# Substitutions in a minibinder against a sialic acid O-acetyltransferase

The target is a sialic acid O-acetyltransferase from Erysipelotrichaceae, or possibly one domain of it. The site lies in loops near the C-terminal end of this sequence, and the binder is a helical miniprotein of 88 residues.

Target sequence: MKLLIIGCGGHGRCCLEIAEAMNQYDEIAFLDDGHINEMIQGRKVIGKINDIDKYMQDFDEVFIAIGNNHFRKELIKKVESQNYKLATLIHPDSRTSKHSYIDKGTVIFPYACIESNARIGKGCIICSNTVINHDATVQDDCLIYSNSTIRAEAVIEEETRIGSNCCISFRGHVLKQSDIKDGEVV

Starting design: GLDELPDEADRQIARRALQKAITLGNRDPALRGDARQLLENVLAGESVESLLESAVRIIEKIIASGADNSEDVRQVLRNGQAILAKVR

Structure prediction before any mutation:
């Protein structure tokens, strides 16, 4: 399969490594507004982000490797409005329950743990060592930084950013577009 | 809902007050029912005035009981009260 990754910064490079570890993509290229025609970790930046609709037709799947939740959401809308397929990137060293649900456009980093009946929405970023306990819900376009615990039955509403080393309490509810700082217990 | 507030900075302030009230209220058995009702009202899209009145009341009770009187909680309260005054 051929994968087009949008964004070649630090997050984009991590997503490239995850995509490579999945061992299902024969060709991978970037779009980014910088580094045009450069090789980033052995993959070429072939054009600008605004040209996504020009390049998508040459690829089987697109992945939006943009950290900002709202910008990522808007690019996902654009990809879907043109009926192109969003990749779901799940690192093989993550532990994802076969009874969980992980929606398209989401990336699961190595050593993340997604438990039974957890539901992760579209376009989420679940960073390394983060645990999503059983029956928890992470709605669309969330970013959950490393080493955080979303305890059982908690609900994280859309476009929320959760910092590193956080704990969202059992049945806790985090309101949409929240910015939970590193180390918080909610 | 919070979209009644045209300024993003004000929306974030209100959101922090609502979240703090829900979080701290849910930890306190005496306020857990109030915190749950506040969450339901947020999800139902009630007016920002009504939501902030409830949040401020919950936070004031938390401070008064001595359960949490940290500067962070007091600052969240002051900021929430300022937004409430704007919408009244």

Nothing here is measured: the structures are predicted, and each effect on binding is a computed judgement of the modelled interface.

At the start, binder helix 1 makes most of the contacts. Its R15, Q19 and R27 form hydrogen bonds to the target backbone, while I22 and T23 rest on target L175 and V186. From helix 2, L39 and L43 lie against target H173. Each variant is made from the best design so far and compared with it.

## Helix 1 along the target's C-terminal loops

The first variant combines Q to G at position 19 with K to Q at position 20, and predicted affinity is higher. Q19 lies on target L175 and bonds to the backbone of H173 and L175, whereas G19 only grazes them. Q20 brushes target V186, where K20 has no stable contact. The binder shifts: I22 and T23 leave their partners, but Q12 settles on target S178 and bonds to the backbone of Q177 and D179. This new pose may explain the gain, and both substitutions are carried forward.

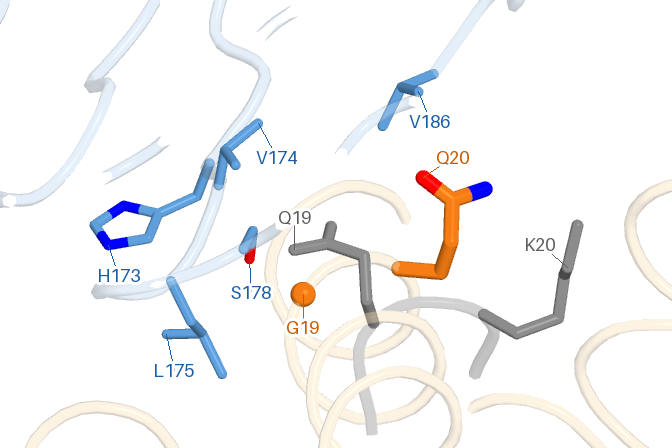
Q to G at position 19 and K to Q at position 20, with old side chains in gray, new ones in orange and target residues, including H173, L175 and V186, in blue. Here and below, any dashes link polar atoms that lie close in one sampled model; the text counts only contacts that most of the models share.

R to K at position 16 is expected to hurt. Both side chains form a salt bridge with target E184, but only arginine also lies against V186. Its broad guanidinium group probably offers something beyond charge, and R16 stays.

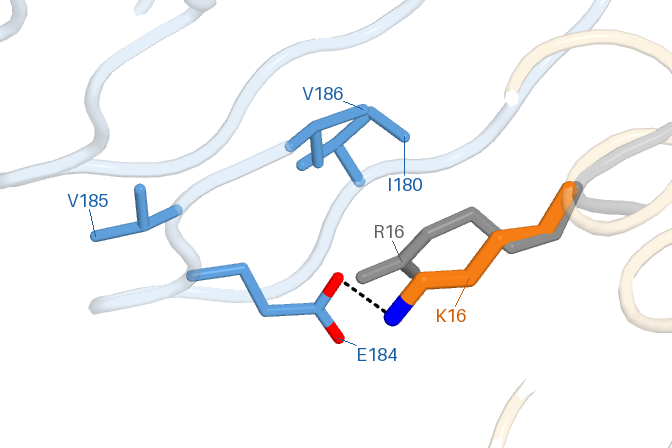
R to K at position 16, with target E184, V185 and V186.

## Contacts with target H173 and the K176 to D179 stretch

In helix 2, L to D at position 39 is predicted to be very harmful. L39 sits against target H173, and with aspartate the binder cannot be placed reliably. A short, charged side chain seems a poor replacement for this nonpolar contact.

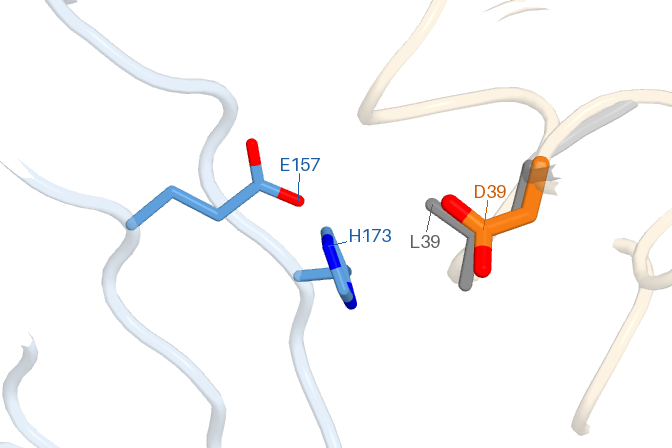
L to D at position 39, overlaid on the earlier pose, with target E157 and H173.

Predicted affinity is much lower with E to R at position 8 and R to L at position 15. In helix 1, E8 has no lasting contact, while R15 bonds to target Q177 and the backbone of K176. The variant has no dependable pose. Leucine's inability to make those hydrogen bonds is a likely cause, though neither substitution is tested alone.

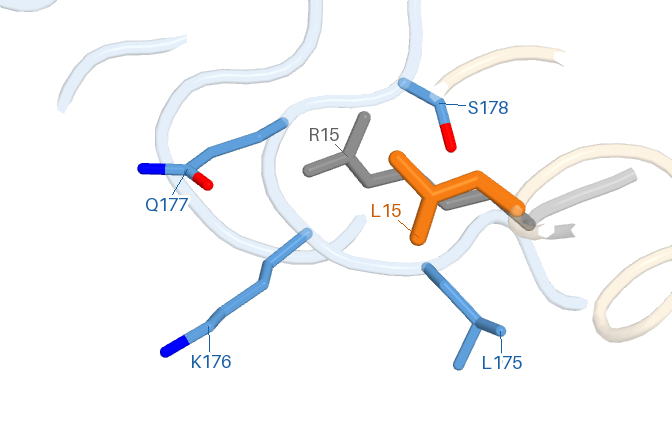
R to L at position 15, beside target L175 to S178.

Pairing Q to K at position 12 with L to F at position 39 is expected to hurt badly. It alters both the glutamine that bonds to the backbone of target Q177 and D179 and the leucine on target H173. The binder's placement becomes uncertain, and either change could be responsible.

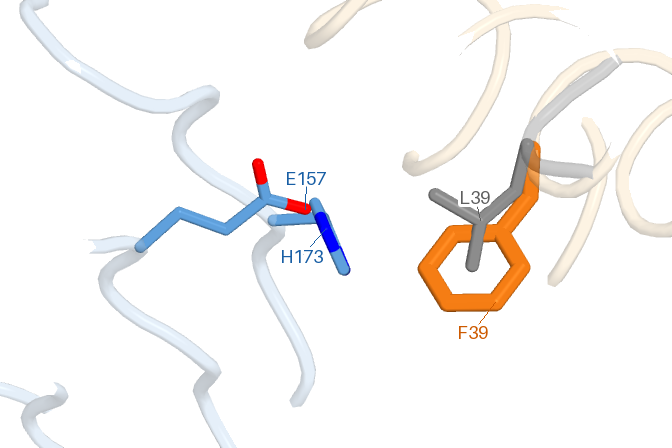
L to F at position 39, overlaid on the earlier pose, with target E157 and H173.

Q to N at position 12, together with V to I at position 42, gives far lower predicted affinity. No reliable pose emerges, although both changes are conservative. Asparagine may be too short for the backbone bonds of Q12, or isoleucine may crowd the place where V42, in helix 2, meets target L175.

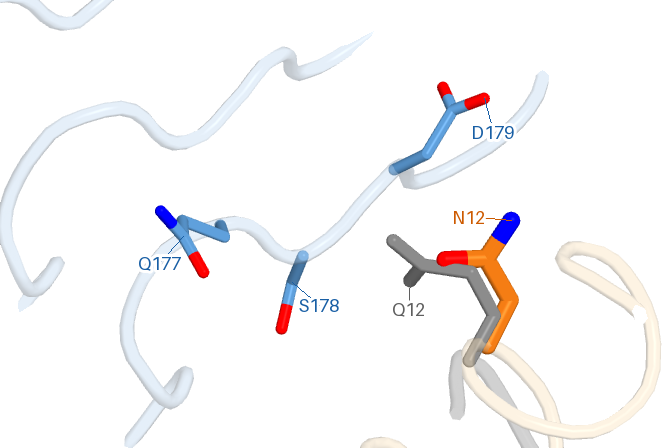
Q to N at position 12, with target Q177, S178 and D179.

## Helix 1 near target F170 and V186

The variant with Q to R at position 20 and R to K at position 27 has much lower predicted affinity. R20 lies more fully on target V186 than Q20 does and bonds to the backbone of V185. K27, however, loses the bond from R27 to the backbone of target F170 and only skims S169 and F170. That loss may outweigh the added contacts.

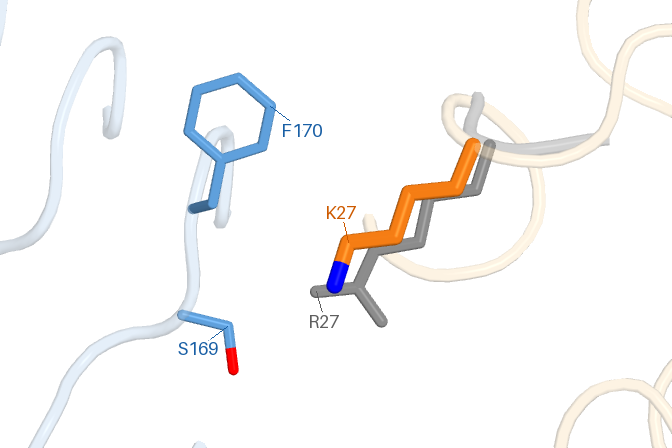
R to K at position 27, with target S169 and F170.

## Both helices around target E157, H173 and L175

L to Y at position 43 is predicted to be helpful. In the current pose, L43 in helix 2 has no consistent partner. Tyrosine reaches target E157, lying against it and forming a hydrogen bond, which suits a long ring tipped with a hydroxyl. This apparently outweighs the lost contact between binder V42 and target L175, and Y43 joins the best design so far.

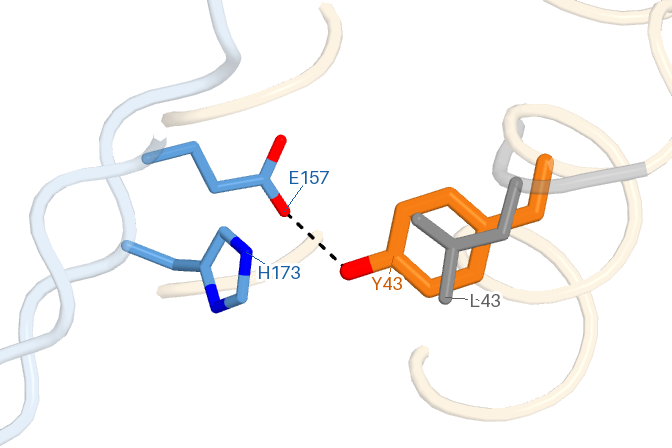
L to Y at position 43, with target E157 and H173.

Predicted affinity falls sharply with I to F at position 22. I22, in helix 1, now rests on target H173, and the variant finds no convincing pose. The larger, rigid ring may not fit there.

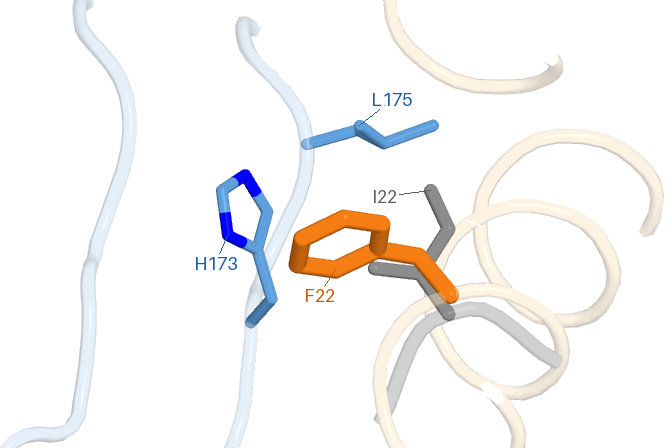
I to F at position 22, with target H173 and L175.

Together, G to V at position 19 and L to Y at position 39 are expected to hurt greatly. V19 meets target V174 and L175, making fuller contact than glycine, while Y39 keeps H173, adds L175 and bonds to E157. Binder R15, I22 and Y43 also gain contacts, but Q12 leaves target S178 and R27 loses its bond to F170. The extra central bulk may unseat both ends of the interface.

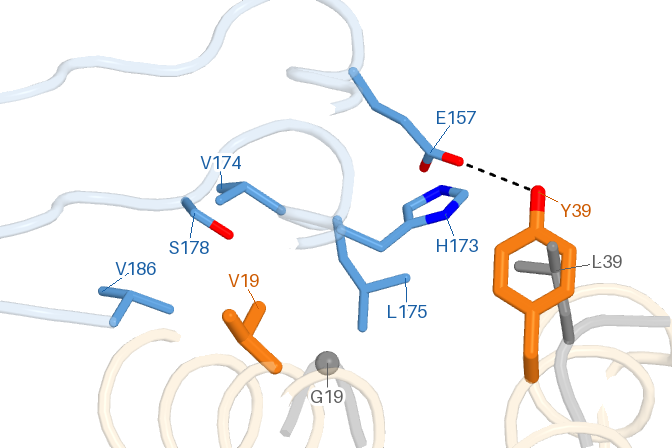
G to V at position 19 and L to Y at position 39, with target E157, H173, V174 and L175.

Combining L to M at position 18 with R to K at position 27 is predicted to be harmful. M18 lies on target L175 as leucine does, and this time K27 keeps the bond to the backbone of target F170. The contacts do not explain the decline.

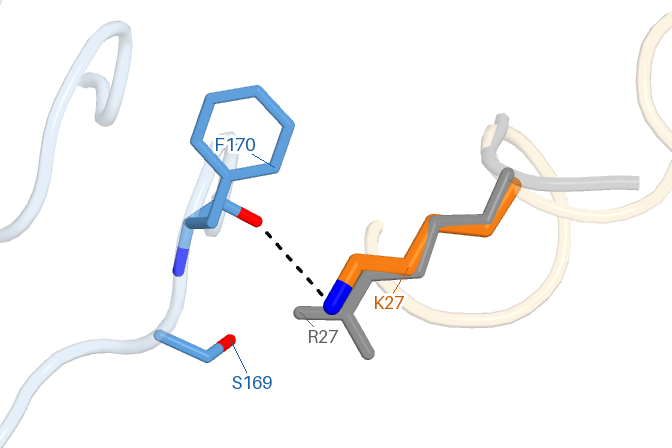
R to K at position 27, beside target S169 and F170.

## Position 20 and the surrounding binding face

With Q to E at position 20 and L to V at position 39, predicted affinity is far lower. Q20 only brushes target V186, L39 leans on target H173, and the variant cannot be positioned with confidence. Valine may fall short of H173, or glutamate may be unwelcome near the target's acidic E184.

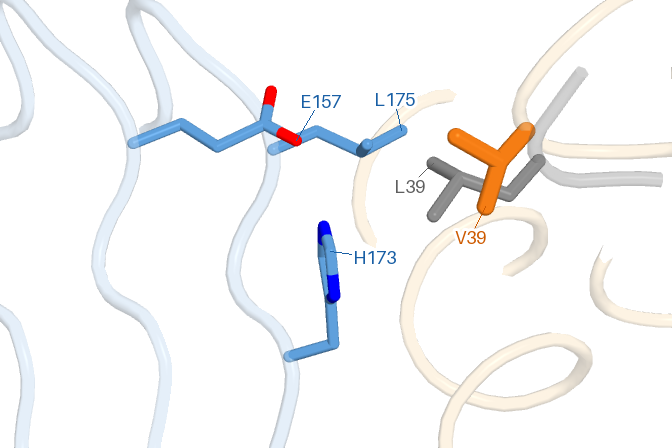
L to V at position 39, with target E157, H173 and L175.

R to E at position 15 plus Q to M at position 20 is predicted to be very harmful. The pose is unresolved. Glutamate cannot donate the hydrogen bond that R15 gives to the backbone of target K176, which plausibly matters more than altering the faint contact of Q20.

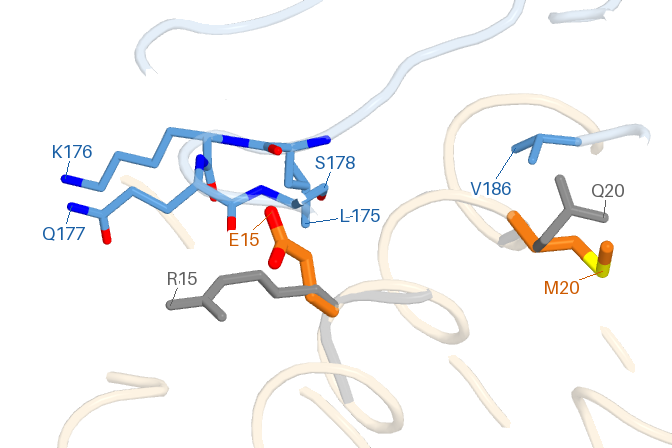
R to E at position 15 and Q to M at position 20, overlaid on the earlier pose, with target K176, Q177 and V186.

A large drop in predicted affinity follows when Q to M at position 20 accompanies I to S at position 22. No trustworthy pose is found. Small, polar serine probably cannot replace isoleucine against target H173, although methionine, shared with the previous variant, may also contribute.

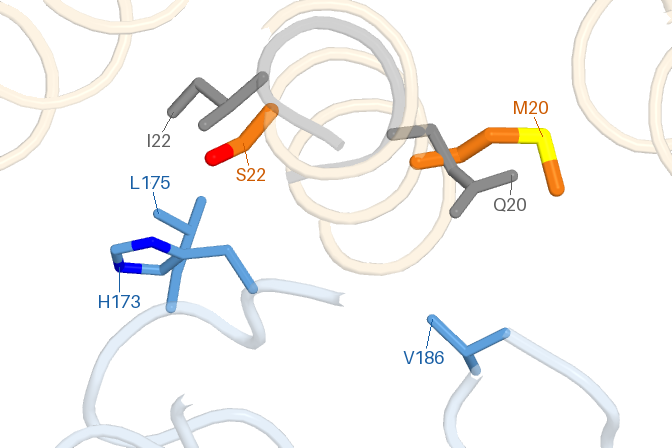
Q to M at position 20 and I to S at position 22, with target H173, L175 and V186.

## Helices 2 and 3 away from the target

A to G at position 30 and I to A at position 62 are together expected to help. Neither position, in helix 2 and helix 3 respectively, holds a target contact before or after. Elsewhere, binder N26 gains a bond to the backbone of target R171, while binder R32 approaches that residue's like charge, which is normally unfavorable. The benefit is presumably indirect, perhaps through resettling of the helices, and both substitutions are kept.

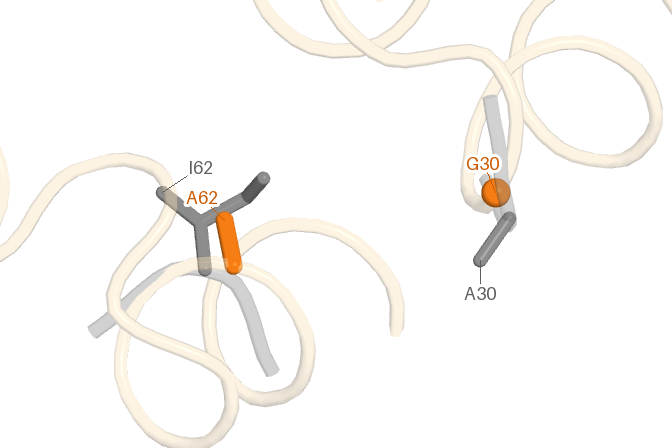
A to G at position 30 and I to A at position 62, with no target residue near enough to draw.

## Polar contacts with target E184, S169 and E157

For R to V at position 16 with R to Q at position 27, predicted affinity is lower. R16 pairs with target E184, bonds to the backbone of V185 and lies on V186, whereas valine merely grazes I180. Q27 retains the bond to target F170 but not the one R27 now makes to S169. Either loss could contribute.

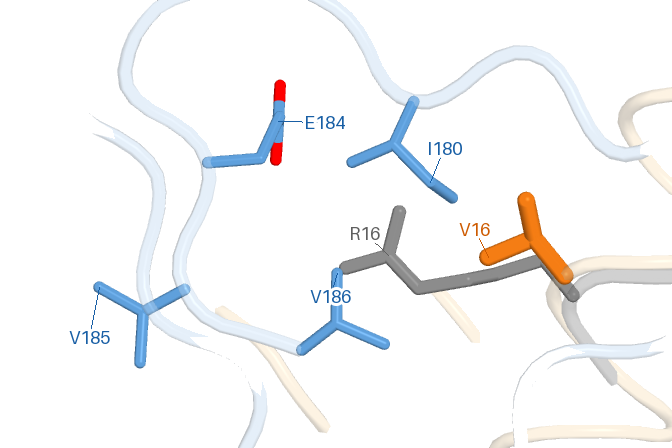
R to V at position 16, with target I180, E184, V185 and V186.

Y to R at position 43, with E to A at position 46, is predicted to be harmless but no clear help. A salt bridge to target E157 replaces tyrosine's hydrogen bond and packing, apparently an even trade. Position 46, in a loop, has no stable contact either way, and the backbone of binder N26 gains a bond to target R171. The variant is not adopted.

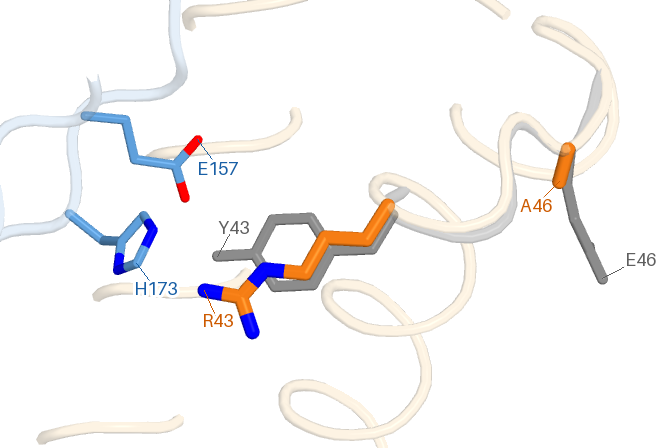
Y to R at position 43 and E to A at position 46, with target E157 and H173.

## The whole interface

The best design overall carries G19, Q20, G30, Y43 and A62. Its predicted affinity is far higher than that of the starting design, and its interface is modelled with confidence.

Final design: GLDELPDEADRQIARRALGQAITLGNRDPGLRGDARQLLENVYAGESVESLLESAVRIIEKAIASGADNSEDVRQVLRNGQAILAKVR

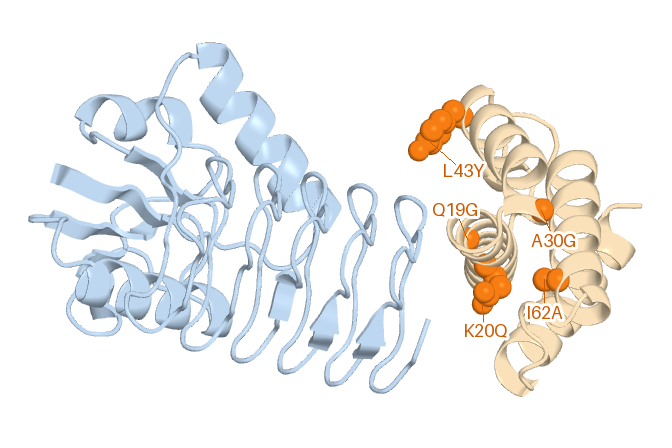
The final complex, with the target in pale blue, the binder in pale orange and side chains that differ from the start as orange spheres.

The predictions favor a helix whose polar side chains bond to the backbone of the target's loops: binder Q12 to Q177 and D179, R15 to K176, R16 to V185, T23 to H173, N26 to R171 and R27 to F170. They also favor partners for the target's acids, with arginine rather than lysine at position 16 for E184, and tyrosine, or perhaps arginine, at position 43 for E157.

At the center, they favor medium-sized aliphatic side chains, with binder L18 on target L175 and binder I22 and L39 on target H173, alongside a small residue at position 19. The clearest things to avoid there are phenylalanine at position 22 and aspartate at position 39. Paired substitutions also argue, less directly, against otherwise enlarging or shrinking these two residues and against replacing Q12, R15 or R27.